Minibinder design against Selaginella moellendorffii ribosomal protein uS9c

An arginine on a target loop, faced by a cluster of binder aspartates, was the most distinctive residue of this site on small ribosomal subunit protein uS9c. Beside it lay a helical surface mixing hydrophobic and charged side chains. All structures and binding outcomes described here came from computational prediction and were not measured.

Target sequence: MQRLKKLADSRVRVVDDQGRSYARGGRKTSQASVWLSEGSGNIMVNKMSHDLYFRQLDHRVHILEPFCVTNTLGKFDVKALVRGGGLSGQAGAVRHGISRAIQLFDPSLRLPLRRGGYLTRDPRIVERKKPGRAKARKGFQWVKR

Starting binder sequence: QKILKRKLIAFIRQVLKTGGSGIISKIFLIVLSYYRDTDGDKSFSDDQIDELAKTATRDQKMYFLKKALKNFEDDDDDD

Folding the sequences together gives this model.
């Protein structure tokens, strides 16, 4: 009896002839194409270092987050081509593409990425800061004390 | 922001353990920008921060990151 090995259930390493994994990422109208390989932590976005392309602190942090949760900071080289949308959307698209490329390069890293929400196109849509939950007031829980 | 600081703590811990010069420079830039934006001299431009990152030695960057980590961890106890 053969088990159907659907693409979603087969988590094997997927890299090209040069040892690079490839994935696309998206956020709003932005789309990113991401190539990831073993390396020294070089991250290029549209032929520029990500530090030069994304000047806003939050965007720089977003790009590095997938590597942090997988304990791979400085261990991969990335080339990303991104277009469409604004810089915030582009940073999200690149992060999404990097996360998908990491799991294709090394499937054992999927769990931290999934738990962090990095593998979904817009992970904050469902849990976001919408006012509809628990009133946006700090202090969290009501205090009985 | 506390969430951002927690992320920086995680970044610093990782690069201090096994970071090469390239990733150390990237984290140095981020942490330095964080200090400028929150507690530092806001007169520094992005280009001035970039120039500092170019001229600082690896040892100087590592020293700064170790100091920043200790400061962030001490502040984290407050919340």

The binder's first helix lay along target Val61 to Leu73, its second reached target His50, Asp51 and Leu57, and its third faced the arginine, Arg55. Each mutant was built on and compared with the baseline, the best design up to that point. Substitutions always refer to the binder.

Mutant 1. Leu4 to Trp with Asp50 to Pro reduced predicted binding. On the first helix, Trp4 kept leucine's contacts with target Leu57 and Val61 and added Asp58. Pro50 touched target Leu52 but gave up the salt bridge to Arg55. That loss, or proline's tendency to disrupt helices, may have outweighed the extra packing.

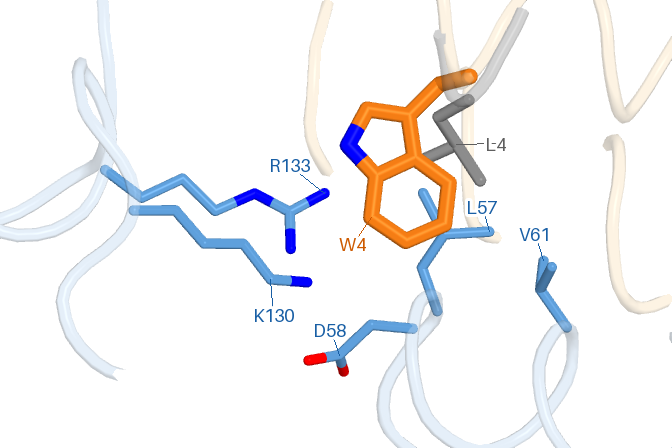
Leu4 to Trp near target Leu57, Asp58 and Val61, with the earlier binder overlaid on the new pose (old side chain gray, new orange, target residues blue). Dashes in these pictures mark polar contacts in a single prediction; a bond that most other predictions lack is treated as absent in the text.

Mutant 2. With Gln14 to Ser and Leu29 to Ile, predicted affinity was far lower. Gln14 had hydrogen-bonded to target Asn71 and the backbone of Cys68 and Leu73, while Leu29 had rested against target Asp51. The mutant had no reliable placement. Serine was probably too short for glutamine's bonds, though neither substitution was tested alone.

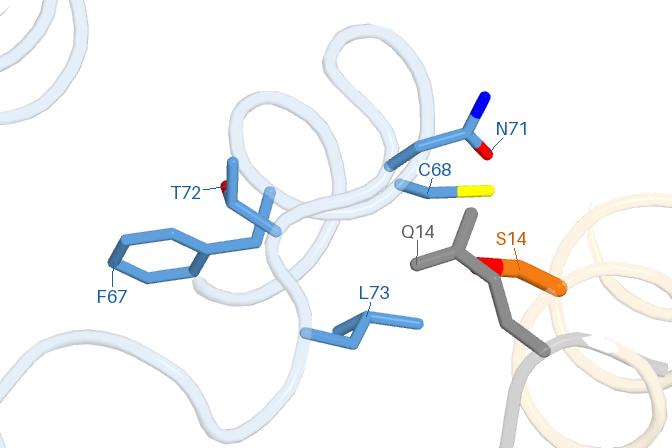
Gln14 to Ser beside target Cys68, Asn71 and Leu73.

Mutant 3. The modelled interaction got weaker with Ala10 to Thr and Lys26 to Arg. Thr10 packed against target Cys68, which alanine had only grazed. Arg26 kept lysine's bonds to target His50 and Asp51 and exchanged Ser49 for the Gly41 backbone. Binder Gln14 lost its hydrogen bond to target Asn71 and binder Leu29 left Asp51, suggesting that the larger side chains disturbed their neighbours.

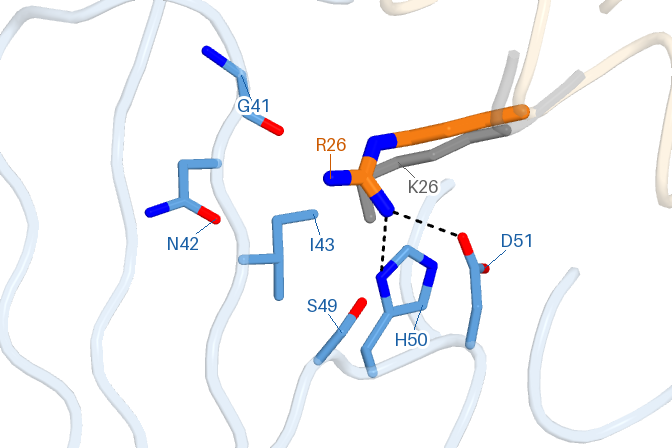
Lys26 to Arg near target Gly41, His50 and Asp51.

Mutant 4. Phe11 to Ile plus Asp37 to Leu was predicted to bind more weakly. The phenyl ring had covered target Val61, Leu64, Glu65 and Cys68. Isoleucine reached Leu73 but left Val61 and Glu65, probably covering this patch less well. Position 37 stayed marginal, and binder Asp50 lost its salt bridge to target Arg55.

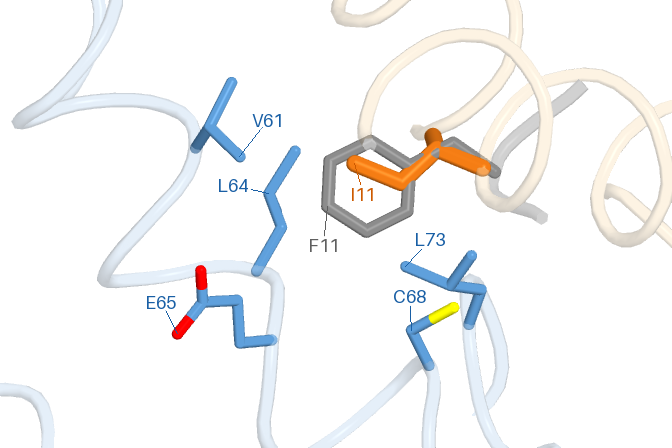
Phe11 to Ile against target Val61, Leu64, Glu65 and Cys68.

Mutant 5. Leu4 to Met and Lys26 to Asn lowered predicted affinity. Met4 added packing on target Asp58. Asn26, short and neutral, hardly reached the target and lost lysine's bonds to Ser49, His50 and Asp51, the likelier cause.

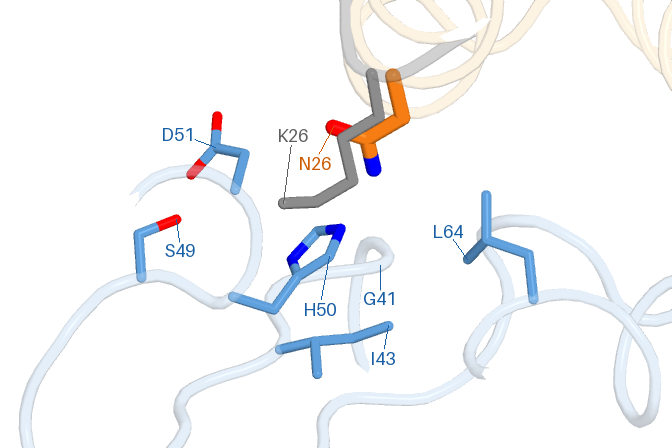
Lys26 to Asn near target Gly41, His50 and Asp51.

Mutant 6. Gly22 to Ile with Leu29 to Lys improved predicted binding. On the second helix, Ile22 packed against the target's Ser40, Gly41 and Asn42 loop, where glycine had made no lasting contact. Lys29 added a salt bridge to target Asp51, an acid previously facing leucine. Either could have helped, and both entered the baseline.

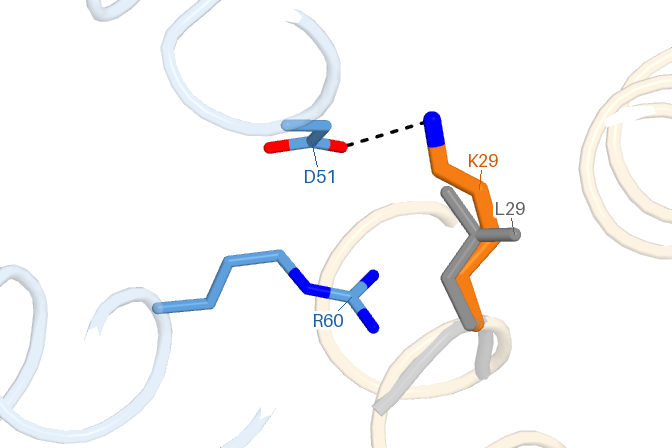
Leu29 to Lys beside target Asp51 and Arg60.

Mutant 7. Lys5 to Arg with Lys26 to Gln was predicted to bind more tightly. Position 5 stayed clear of the target. Gln26 gave up bonds to target His50 and Asp51, but still packed on His50 and hydrogen-bonded to the Gly41 backbone. With binder Lys29 already pairing with Asp51, a charge here may have been dispensable. Both substitutions were carried forward.

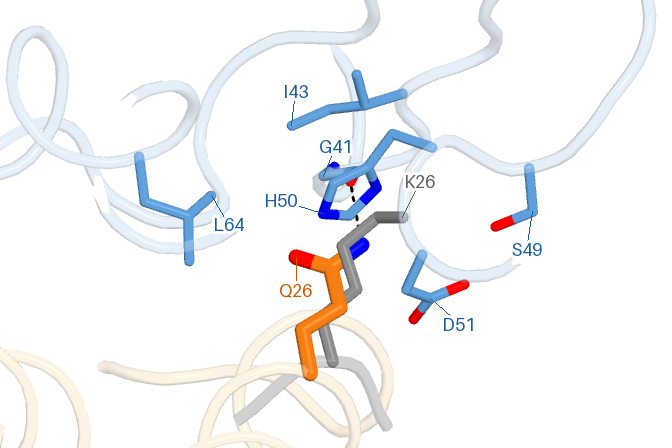
Lys26 to Gln near target Gly41, His50 and Asp51.

Mutant 8. The modelled interface deteriorated sharply with Ala10 to Glu and Gln26 to Arg. Glu10 only brushed target Cys68. Arg26 added a hydrogen bond to target His50, a salt bridge to Asp51 and packing on Leu64. However, binder Ile22 left target Gly41 and binder Asp47 lost Arg55. These contacts did not readily explain so large a drop.

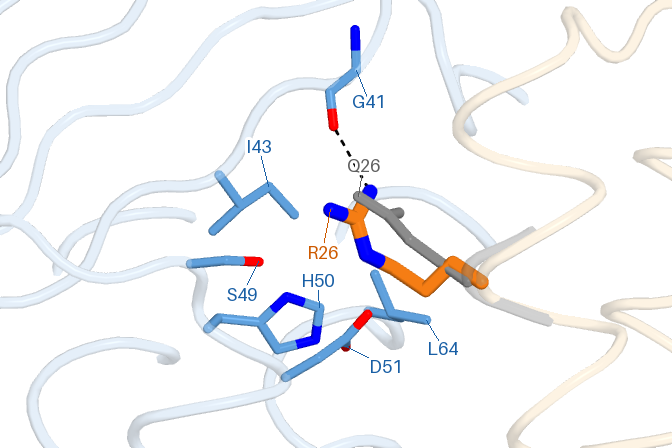
Gln26 to Arg near target Gly41, His50, Asp51 and Leu64.

Mutant 9. Predicted binding was reduced by Ile23 to Leu with Ile30 to Ala. Leu23 kept target Leu73 and Gly74 but lost Leu64. Ala30 scarcely reached target Leu57 and Arg60, against which isoleucine had packed, and probably left a gap beneath the second helix.

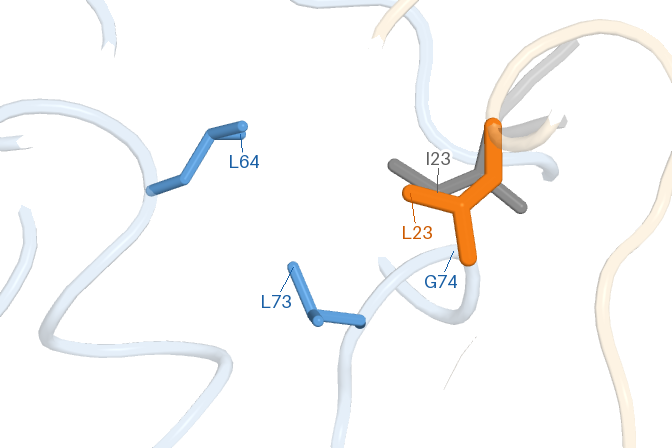
Ile23 to Leu beside target Leu64, Leu73 and Gly74.

Mutant 10. Asp46 to Asn and Asp78 to Ser left predicted binding essentially unchanged. Asn46 replaced a salt bridge to target Arg55 with simple packing, and position 78 lay off the interface. Binder Asp47 and Asp50 presumably still satisfied the arginine. The baseline was kept.

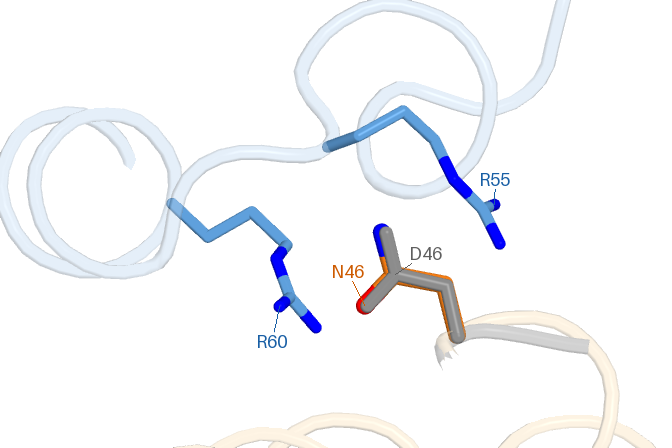
Asp46 to Asn near target Arg55 and Arg60, with the earlier binder overlaid on the new pose.

Mutant 11. Phe11 to Ile with Ile30 to Trp was predicted to bind far more weakly. No dependable pose emerged to replace their packing around target Val61 and Leu57. Since mutant 4 had still docked with Ile11, tryptophan was plausibly too bulky for the space beside target Leu57 and Arg60.

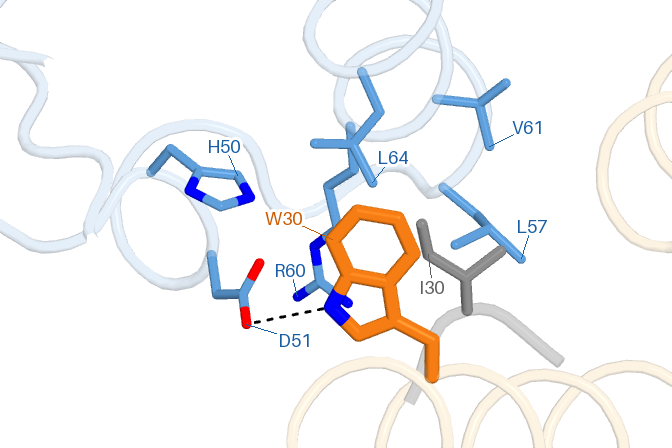
Ile30 to Trp near target Leu57, Arg60 and Val61.

Mutant 12. Predicted affinity stayed about the same with Ile23 to Val and Asp47 to Glu. Val23 held target Leu73 and Gly74 without Leu64, and Glu47 preserved the salt bridge to Arg55. The Leu64 contact thus seemed expendable, pointing to Ala30 as the likelier problem in mutant 9. Neither substitution was adopted.

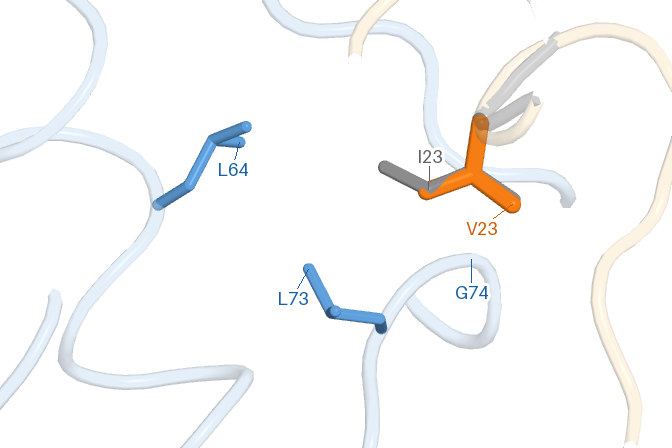
Ile23 to Val beside target Leu64, Leu73 and Gly74.

Mutant 13. Gln14 to Val with Asp37 to Asn weakened the modelled interaction. Valine still packed on target Leu73, but its hydrocarbon side chain could not replace glutamine's hydrogen bonds to Asn71 and the backbone of Cys68, Thr72 and Leu73. Position 37 remained peripheral, and binder Ser33 lost a hydrogen bond to target Arg60.

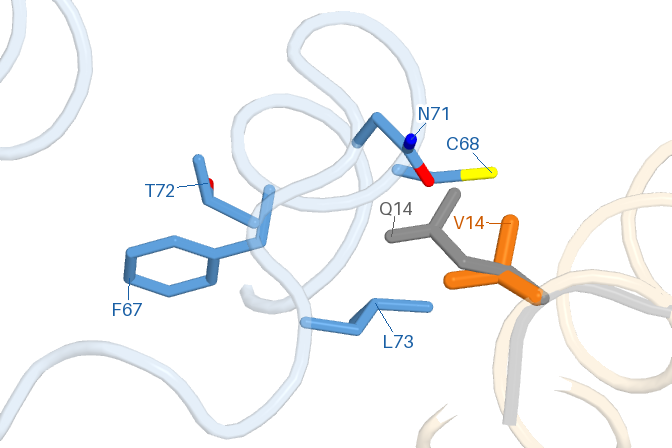
Gln14 to Val beside target Cys68, Asn71, Thr72 and Leu73.

Mutant 14. With Gln1 to Glu and Ile22 to Leu, predicted affinity was lower. Position 1 made no lasting contact. Leu22 packed on target Gly41 and Asn42, whereas the baseline isoleucine covered Ser40 and Gly41. Isoleucine's branching may suit this loop better, although the contacts changed little.

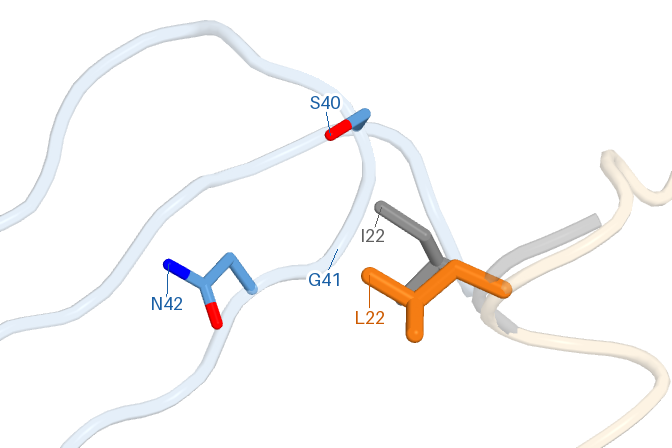
Ile22 to Leu against target Ser40, Gly41 and Asn42.

Mutant 15. Gln14 to Tyr and Tyr34 to Ile greatly reduced predicted binding. The mutant could not be placed with confidence. A rigid ring was unlikely to reproduce glutamine's bonds around target Asn71, and removing Tyr34 may also have cost its packing on target Leu57.

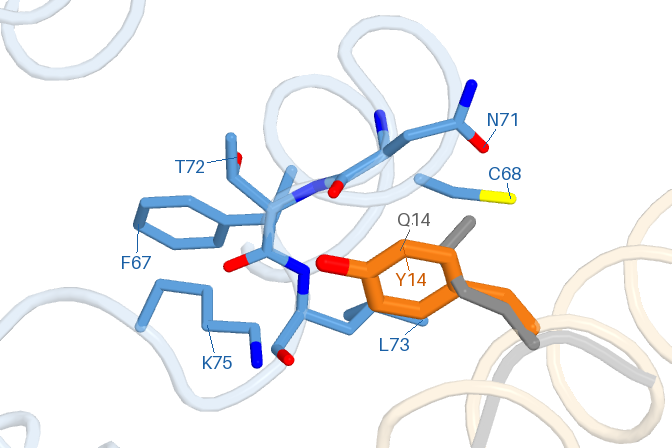
Gln14 to Tyr near target Cys68, Asn71 and Leu73, with the mutant overlaid on the earlier design's pose.

Mutant 16. The modelled interaction got much weaker with Gln26 to Arg and Ile30 to Ser. Arg26 again added contacts with target His50, Asp51 and Leu64, while small, polar Ser30 fell short of Leu57 and Arg60. Binder Ile22 left target Gly41, as in mutant 8, and binder Ser33 lost Arg60. Crowding at 26 and lost packing at 30 may both have mattered.

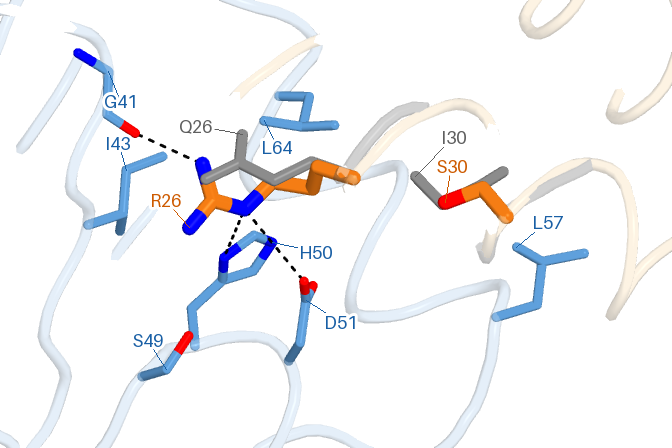
Gln26 to Arg and Ile30 to Ser near target Gly41, His50, Asp51 and Leu57.

Mutant 17. For Gln14 to Tyr with Gln26 to Gly, predicted affinity was far lower. The substitutions removed the amides that bonded around target Asn71 and to Gly41, and no convincing pose remained. Both Tyr14 mutants behaved this way, implicating the tyrosine, though glycine could also have loosened the second helix.

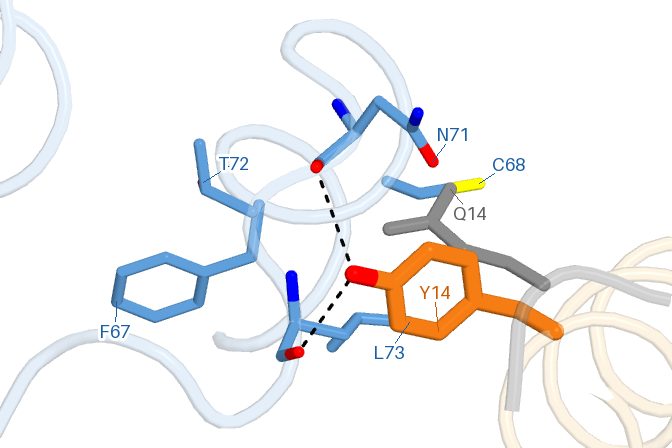
Gln14 to Tyr beside target Cys68, Asn71, Thr72 and Leu73.

Mutant 18. Gln14 to His with Asp50 to Glu made the modelled interface deteriorate markedly. His14 packed on target Asn71 and Leu73 without any of glutamine's hydrogen bonds. Glu50 only skimmed target Arg55, and binder Asp47 lost its salt bridge there too. Retaining polarity or charge was apparently insufficient without the matching geometry.

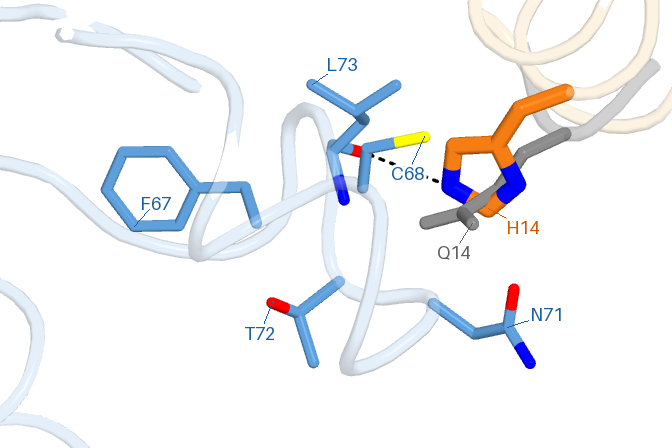
Gln14 to His beside target Cys68, Asn71, Thr72 and Leu73.

The best design was mutant 7, carrying Lys5 to Arg, Gly22 to Ile, Lys26 to Gln and Leu29 to Lys. Its interface was modelled with confidence, and its predicted binding was greatly improved over the start.

Final binder sequence: QKILRRKLIAFIRQVLKTGGSIIISQIFKIVLSYYRDTDGDKSFSDDQIDELAKTATRDQKMYFLKKALKNFEDDDDDD

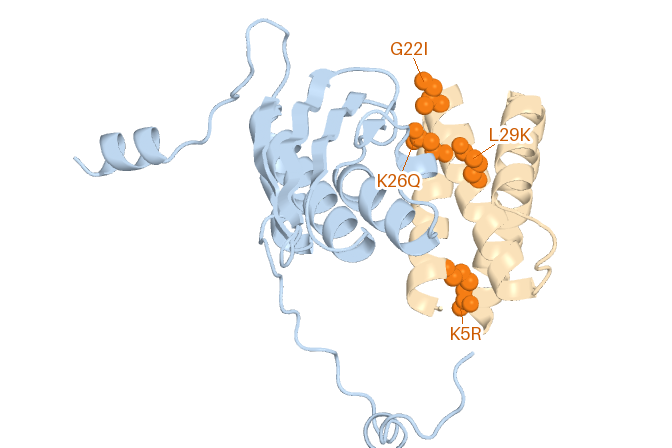
The final complex, with the target pale blue, the binder pale orange and side chains differing from the start as orange spheres.

Although substitutions were always tested in pairs, the predictions favored a consistent pattern. On the binder's first helix, they favored Gln14 for hydrogen bonding around target Asn71 and aromatic Phe11 over the Val61 to Cys68 patch. On the second, they favored Ile22 against the target's Gly41 loop, Ile or Val at 23 against Leu73, Gln26 bonding to Gly41, positively charged Lys29 opposite Asp51, and medium-sized, hydrophobic Ile30 against Leu57 and Arg60. Target Arg55 was best met by acids, particularly binder Asp50, while Asn46 and Glu47 were tolerated. The predictions argued against replacing binder Gln14 or Asp50, placing arginine or short side chains at 26, and making position 30 much smaller or larger.